Q: The site on YxiS, a protein from Bacillales, sets a greasy helical surface beside an acidic loop, so a binder has to cover the one while satisfying the polar groups of the other. How does this nanobody go about it?

Target: MSRKDIEEQIIRDYERDEHMMILVFAQWCVNHDLDPHEVYLRAYPQQAANPALQQAITLTVSKDESDEILDDTLLGVLSLFGNEELAFVVTEEMQNRKKN

Starting nanobody: QVQLVESGGGVVQPGRSLRLSCAASGFFFVIATMGWYRQAPGKQRELVARINTLSGWINYADSVKGRFTISRDNSKNTMYLQMNSLKPEDTAVYYCAAGKDVLRISYPDYWGQGTQVTVSS

Predicted complex (target, then binder):
């Protein structure tokens, strides 16, 4: 296996895991009656399109079909990928839910 | 490609303990639903313990509750099964398993080769 082949595999693994992180985020939003696109745009207002997010939204299921996604699990996965801006926005939504 | 490799099986006397390990690769371990199953000769494969990371739920078969503990170490991509107070009835091949679908719990899609646990005096 060449050095180029190893590097390509690492990139594919990262992209796969990143897509799964985005799916978990999108499903968490659906489970809490939030629009994933709107929540994402609050964190990254300069990013008009995100193909991975658009794909993830098509793969979400209704909240009745989804297992629960713990708040702490989502925050941990976002932190693993360095998505601190999105983690902040998600935390605001979690706090708004507690006020009601 | 998904790989699940079990280790830690062996022959032990009743009342003793074993710890099984499952080294995982080829999927996003941090959010995966994974579990341990076992199959004794002449019997159907049965669930022993399952952990759903997204929901925090852990399920144990009634026959092992209070004796077995499932756990995970994300830094090592490894799942464990601590088996205490082993009984002859626990004799089986133990399999590590994982599902493709992270949003719903389903019957596992990926399986390890298995590790033999034998409990006899």
């Amino acid at each position: 296996m060449s050095r180029k082949d190893i590097e390509e595999q690492i990139i594919r693994d990262y992209e796969r895991d990143e897509h799964m992180m985005i799916l978990v985020f999108a499903q968490w939003c659906v489970n809490h009656d939030l629009d994933p696109h709107e929540v994402y745009l609050r964190a990254y207002p300069q990013q008009a399109a995100n193909p991975a997010l658009q794909q993830a939204i098509t793969l979400t299921v209704s909240k009745d079909e989804s297992d629960e996604i713990l708040d702490d699990t989502l925050l941990g996965v976002l932190s693993l990928f360095g998505n601190e801006e999105l983690a902040f926005v998600v935390t605001e939504e979690m706090q708004n839910r507690k006020k009601n | 490609q998904v790989q699940l490799v079990e280790s830690g099986g062996g022959v032990v006397q009743p009342g003793r303990s074993l710890r099984l390990s499952c080294a995982a690769s080829g999927f996003f371990f941090v959010i995966a639903t994974m579990g341990w199953y076992r199959q004794a000769p002449g019997k159907q494969r049965e669930l022993v313990a399952r952990i759903n990371t997204l929901s925090g739920w852990i399920n144990y078969a009634d026959s092992v509750k209070g004796r077995f503990t499932i756990s995970r170490d994300n830094s090592k991509n490894t799942m464990y099964l601590q088996m205490n107070s082993l009984k002859p009835e626990d004799t089986a091949v133990y399999y590590c398993a994982a599902g493709k679908d992270v949003l719903r719990i389903s019957y596992p899609d990926y399986w390890g080769q298995g590790t033999q646990v034998t409990v006899s005096s």

A: Its CDR1 lies on the target's helices, while CDR2 and CDR3 touch the helices and hydrogen-bond to the loop. Every structure and outcome here is computed, and none is measured in a lab. Numbering runs sequentially along each chain rather than by an antibody scheme.

Q: Each trial is compared with the best design so far, the reference. In CDR3, the binder's V102 rests against target M20. What happens to binding in the V102R variant?

A: It likely goes down sharply. The variant has no reliable bound pose, probably because a long, charged arginine is a poor substitute for a compact hydrophobe beside methionine.

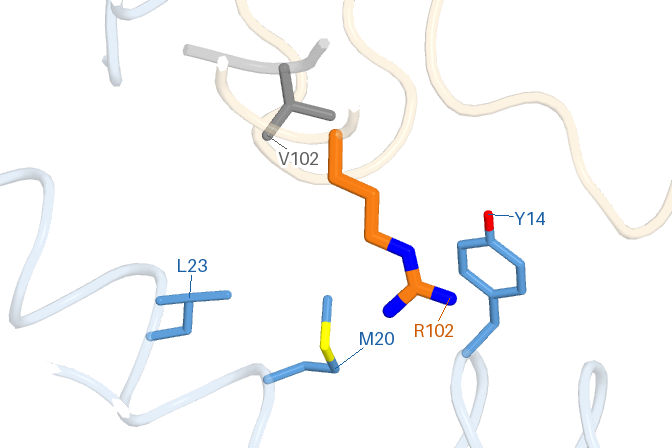
V102R near target Y14, M20 and L23, with the old side chain gray, the new one orange and target residues blue. The close-ups each come from a single predicted structure, whose polar contacts are dashed; a bond that most other predictions lack is treated as absent in the text.

Q: In CDR1, F28 nestles among target D17, M20, V77, L80 and F81. Is F28N deleterious to binding?

A: Yes, it is predicted to be severely deleterious. No dependable complex emerges, presumably because a small polar amide cannot fill this mostly hydrophobic pocket.

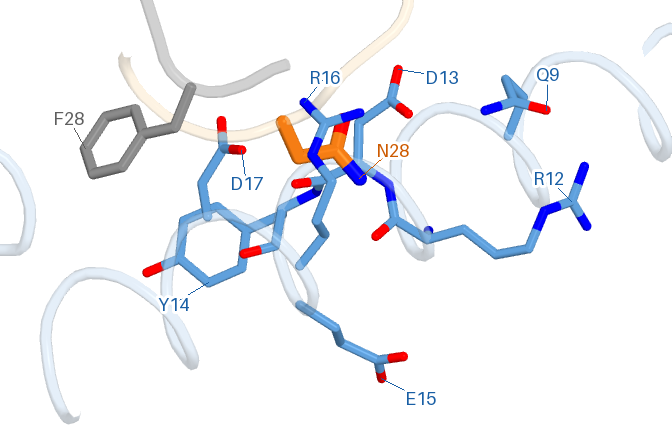
F28N, laid onto the earlier design's pose, with target residues including D13, R16 and D17.

Q: I105 in CDR3 leans on target D67 and hydrogen-bonds to it through its backbone. Is the nanobody a worse binder after I105G?

A: No, it is predicted to bind better, and this variant becomes the reference. G105 keeps the backbone bond. Binder R104 loses its contact with target V61 and trades its salt bridge to E65 for packing, while binder T53 loses a bond to target T73. These contacts do not explain the gain, though glycine may relieve crowding beside D67.

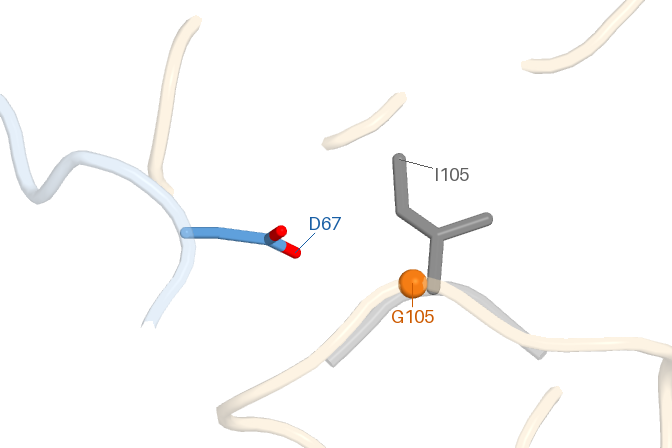
I105G beside target D67.

Q: W57 in CDR2 has no consistent contact with the target. Briefly: W57K and binding?

A: It improves predicted binding, and K57 joins G105 in the reference. The lysine only grazes target E68, but a positive charge plausibly suits the acidic loop better than tryptophan does.

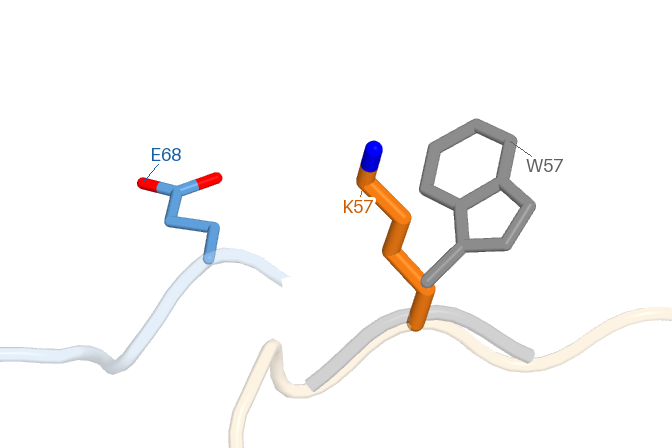
W57K beside target E68.

Q: T53 in CDR2 now just brushes target T73. How would binding shift if the binder took on T53G?

A: It would probably strengthen, so G53 is carried forward too. Its own contact stays marginal, but binder L54 gains a backbone hydrogen bond to target T73, and K57 forms a salt bridge with target E68. Glycine may let CDR2 settle so that its neighbors engage.

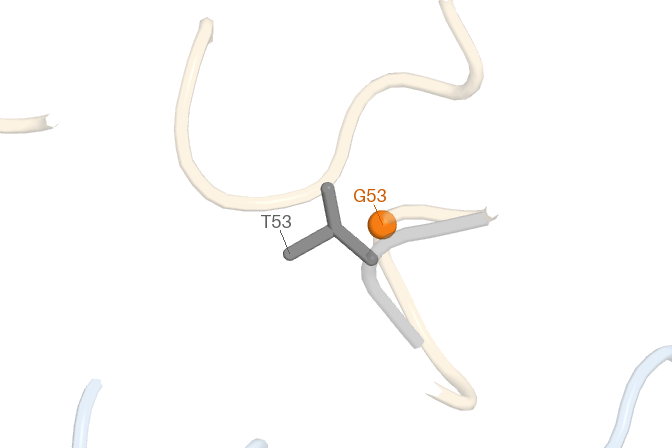
T53G, with no target residue close enough to be drawn.

Q: S55 in CDR2 sits against target E68, and their backbones share a hydrogen bond. Can you tell me whether S55R improves or worsens binding?

A: It worsens it in the prediction. Arginine lies against target D67 and E68, but the backbone bond and K57's salt bridge both disappear. Despite its favorable charge, the larger side chain seems to disturb the close fit.

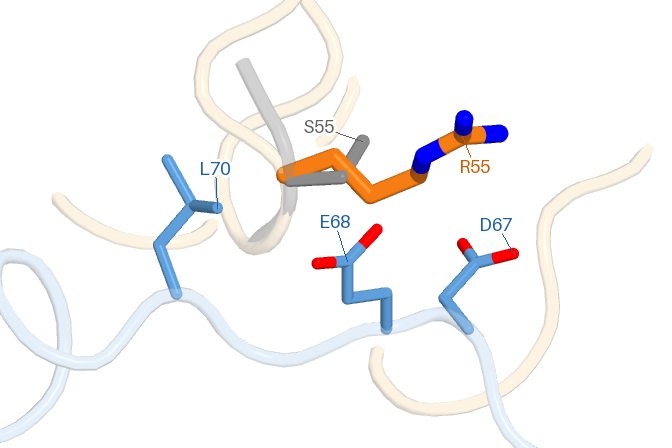
S55R with target D67, E68 and L70.

Q: Binder L54 touches target V24 and I69, and its backbone bonds to L70 and T73. What happens to binding with L54Y?

A: It likely falls steeply, and the binder can no longer be placed with confidence. Tyrosine may be too bulky for a spot where the backbone also has to come close.

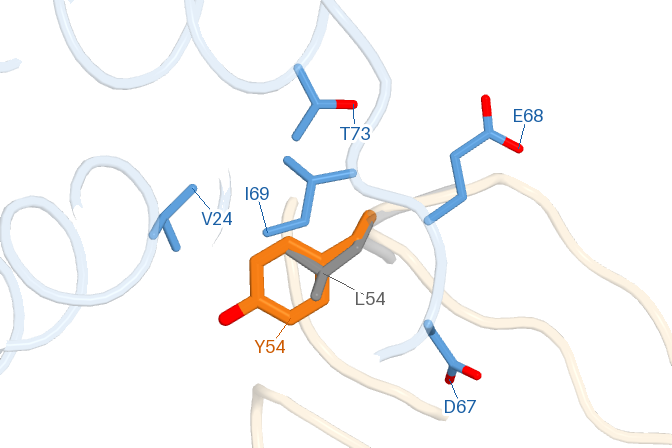
L54Y with target V24, D67, E68, I69 and T73.

Q: T33 in CDR1 lies at the very edge of contact with target D67. Is T33I deleterious?

A: No, it is predicted to be neutral, and the reference stands. Isoleucine is just as peripheral. Binder I31 picks up target M20, while K57's salt bridge and R104's contact with target E65 drop out, changes that may offset one another.

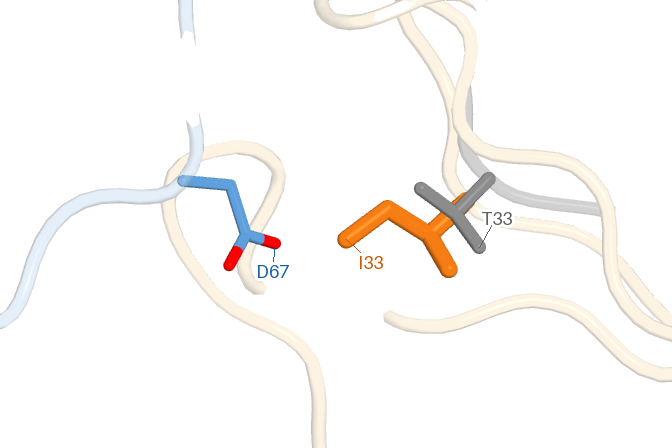
T33I beside target D67.

Q: Back to F28, in the pocket formed by target D17, M20, V77, L80 and F81. Is the F28E variant a worse binder than the reference?

A: Yes, it is expected to bind far worse, and no convincing pose appears. Burying a carboxylate among hydrophobic residues, next to the acidic D17, is probably very costly.

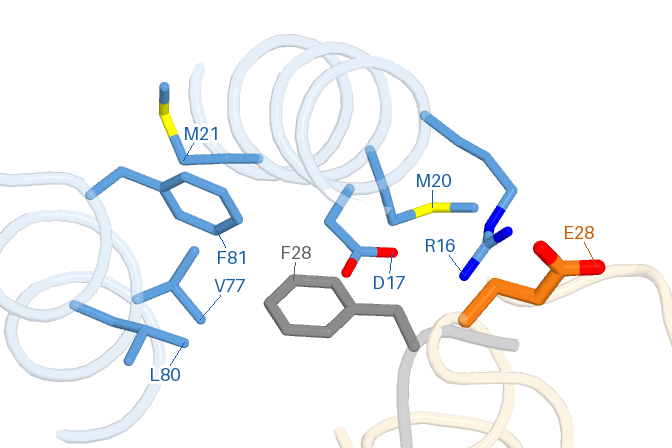
F28E with target residues including D17, M20, V77, L80 and F81.

Q: Its neighbor F27 only skims target R16 and D17. Briefly: F27Q and binding?

A: It greatly impairs modelled binding. Q27 gains packing and a backbone hydrogen bond with target D17, but binder G26 loses its bond to target R16, and F28 loses target V77 and L80. F27 may hold CDR1 in the shape that seats F28.

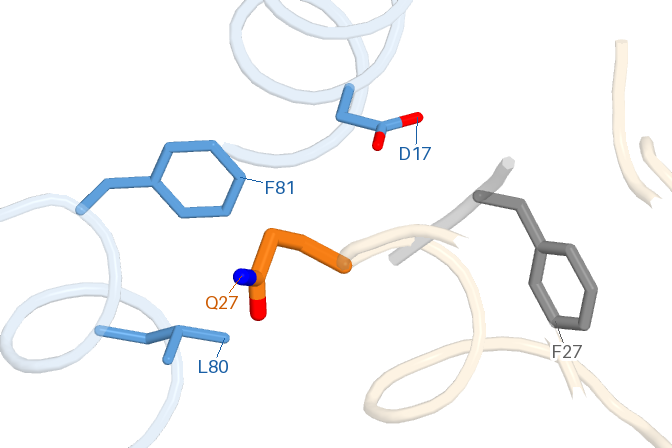
F27Q, with the old binder laid onto the new pose, near target D17, L80 and F81.

Q: F28's ring reaches from target D17 and M20 across to V77, L80 and F81. How would binding shift with F28Y?

A: It would likely weaken a great deal. Tyrosine keeps only M20, and G26's bond to target R16 is lost, although binder I31 gains M20. The pocket apparently cannot accommodate the added hydroxyl.

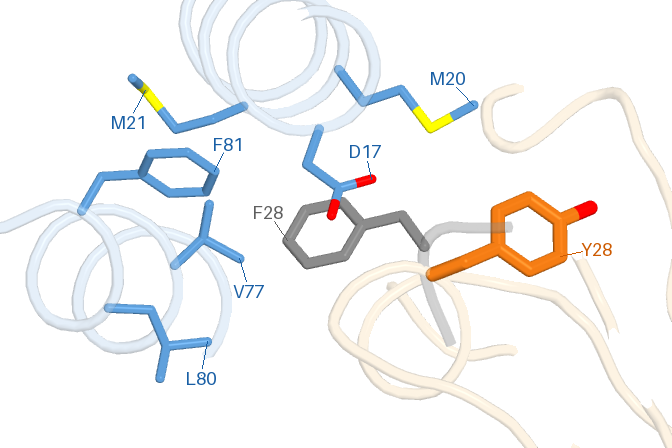
F28Y with target D17, M20, M21, V77, L80 and F81.

Q: Binder S55 lies backbone to backbone with target E68. Does S55V improve or worsen binding?

A: It is predicted to worsen it drastically, leaving no trustworthy pose. Taken with the arginine result, this suggests that the pairing needs a small residue, and valine's branch next to the backbone may be especially awkward.

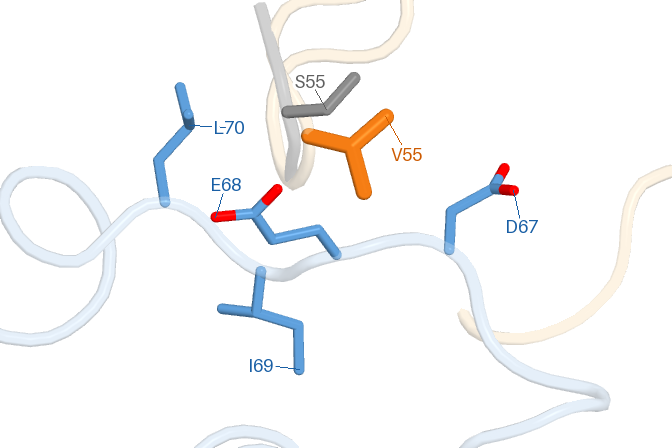
S55V with target D67, E68, I69 and L70.

Q: R104 in CDR3 lies along target V61 and E65 in the reference. What happens to binding in the R104Y variant?

A: It likely drops a long way, and the bound arrangement becomes uncertain. A rigid, neutral ring probably cannot replace a flexible cation beside the acidic loop.

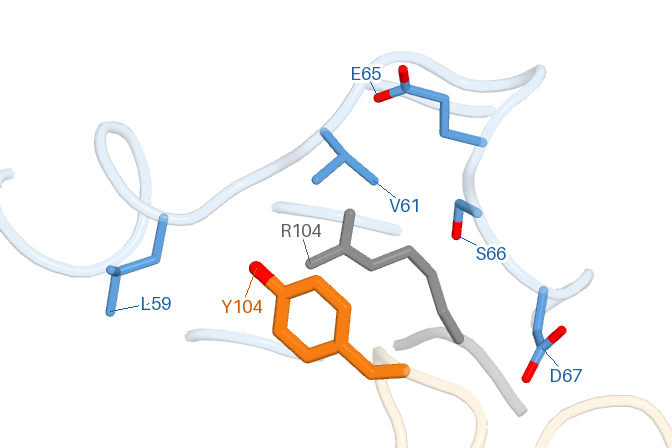
R104Y with target L59, V61, E65, S66 and D67.

Q: F28 presents an aromatic ring to target D17, M20, V77, L80 and F81. Is the mutation F28L deleterious?

A: Yes, strongly so in the prediction. Leucine reaches only D17 and F81. Binder I31 shifts from target V24 to V77, and both K57's salt bridge and binder L103's backbone bond to target D67 are lost. Hydrophobicity alone seems insufficient without phenylalanine's size and flat shape.

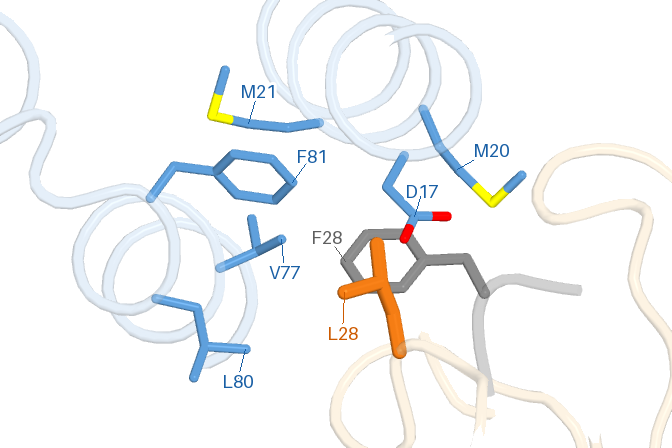
F28L with target D17, M20, M21, V77, L80 and F81.

Q: V30 in CDR1 rests on target L80. Is the nanobody a worse binder after V30I?

A: No, it is predicted to bind about the same, so the reference keeps valine. Isoleucine makes only glancing contact with L80, which suggests that this position has some slack.

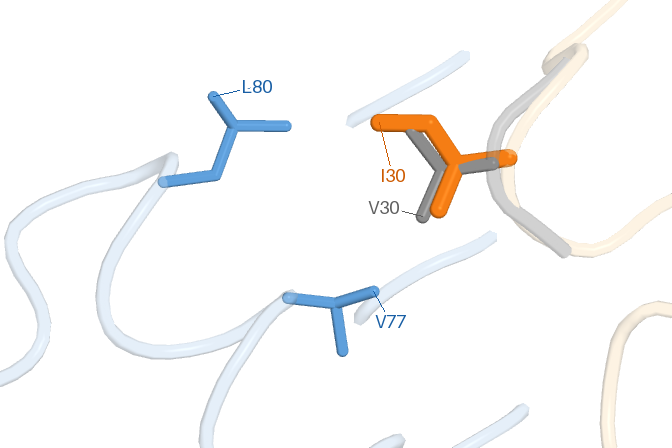
V30I with target V77 and L80.

Q: Binder F27, again, has just a light touch on target R16 and D17. Briefly: F27P and binding?

A: It badly impairs computed binding, with no well-defined pose. As with glutamine, losing the ring may unsettle CDR1, and proline also constrains the backbone.

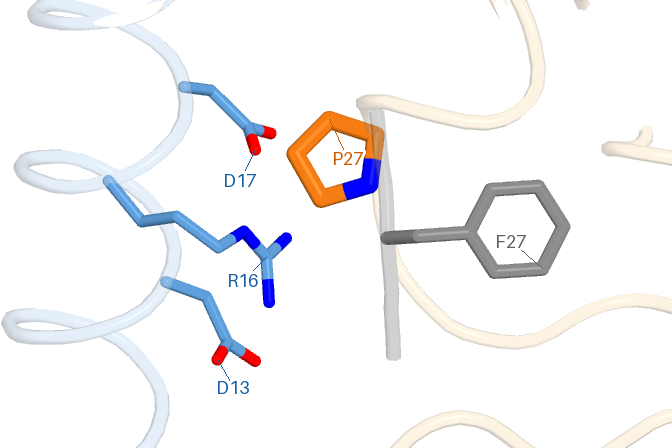
F27P, laid onto the earlier design's pose, near target D13, R16 and D17.

Q: I31 in CDR1 contacts target V24. Can you tell me whether I31W improves or worsens binding?

A: It is predicted to worsen it greatly. Tryptophan spreads across target M20, M21, V24 and V77, so its contacts alone do not explain the loss. Its bulk may keep the surrounding loops from seating well.

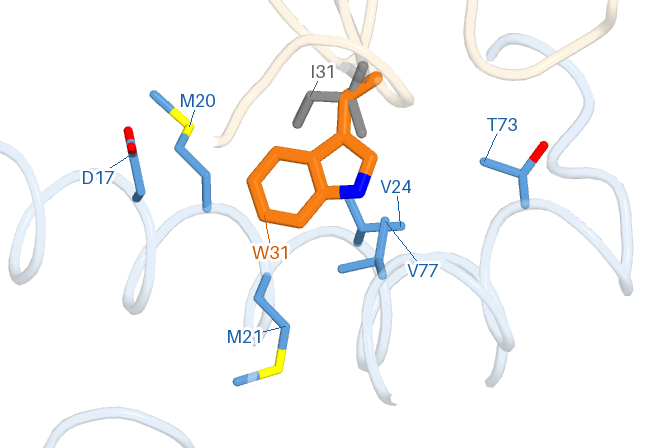
I31W with target D17, M20, M21, V24, T73 and V77.

Q: Which design ranks highest overall?

A: The one carrying T53G+W57K+I105G. It has a confidently modelled interface and is predicted to bind far better than the starting nanobody.

Its sequence: QVQLVESGGGVVQPGRSLRLSCAASGFFFVIATMGWYRQAPGKQRELVARINGLSGKINYADSVKGRFTISRDNSKNTMYLQMNSLKPEDTAVYYCAAGKDVLRGSYPDYWGQGTQVTVSS

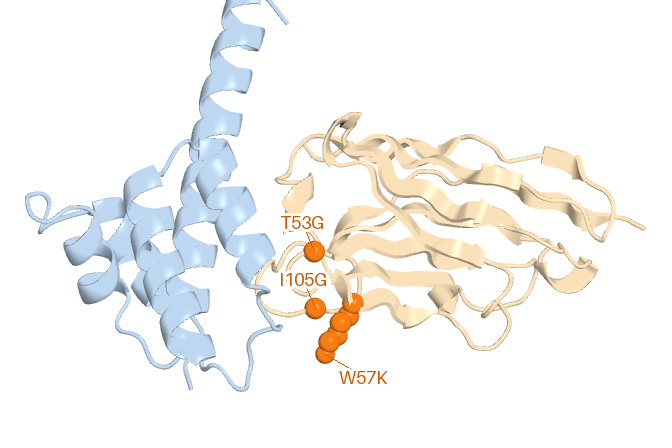
The whole final complex, with the target pale blue, the binder pale orange and the side chains that differ from the start as orange spheres.

Q: What does this target want from a binder?

A: On the helices, the predictions favor closely fitted hydrophobes: binder F28 in the pocket around target M20, V77, L80 and F81, with I31 and L54 against target V24. They also favor keeping F27 and V102, though neither makes substantial contact in the final complex. Binder L103 rests on target L23 and Q27, but no trial tests it.

Along the acidic loop, they favor backbone hydrogen bonds and small side chains, with glycine at binder positions 53 and 105 and serine at 55. Positive side chains suit positions 57 and 104, facing target E68 and E65. Positions 30 and 33 accept isoleucine without benefit.

The predictions argue against replacing F28, even with tyrosine or leucine, against large aromatics at 31, 54 or 104, against arginine at 102, and against extra bulk at 55, even when its charge complements the target.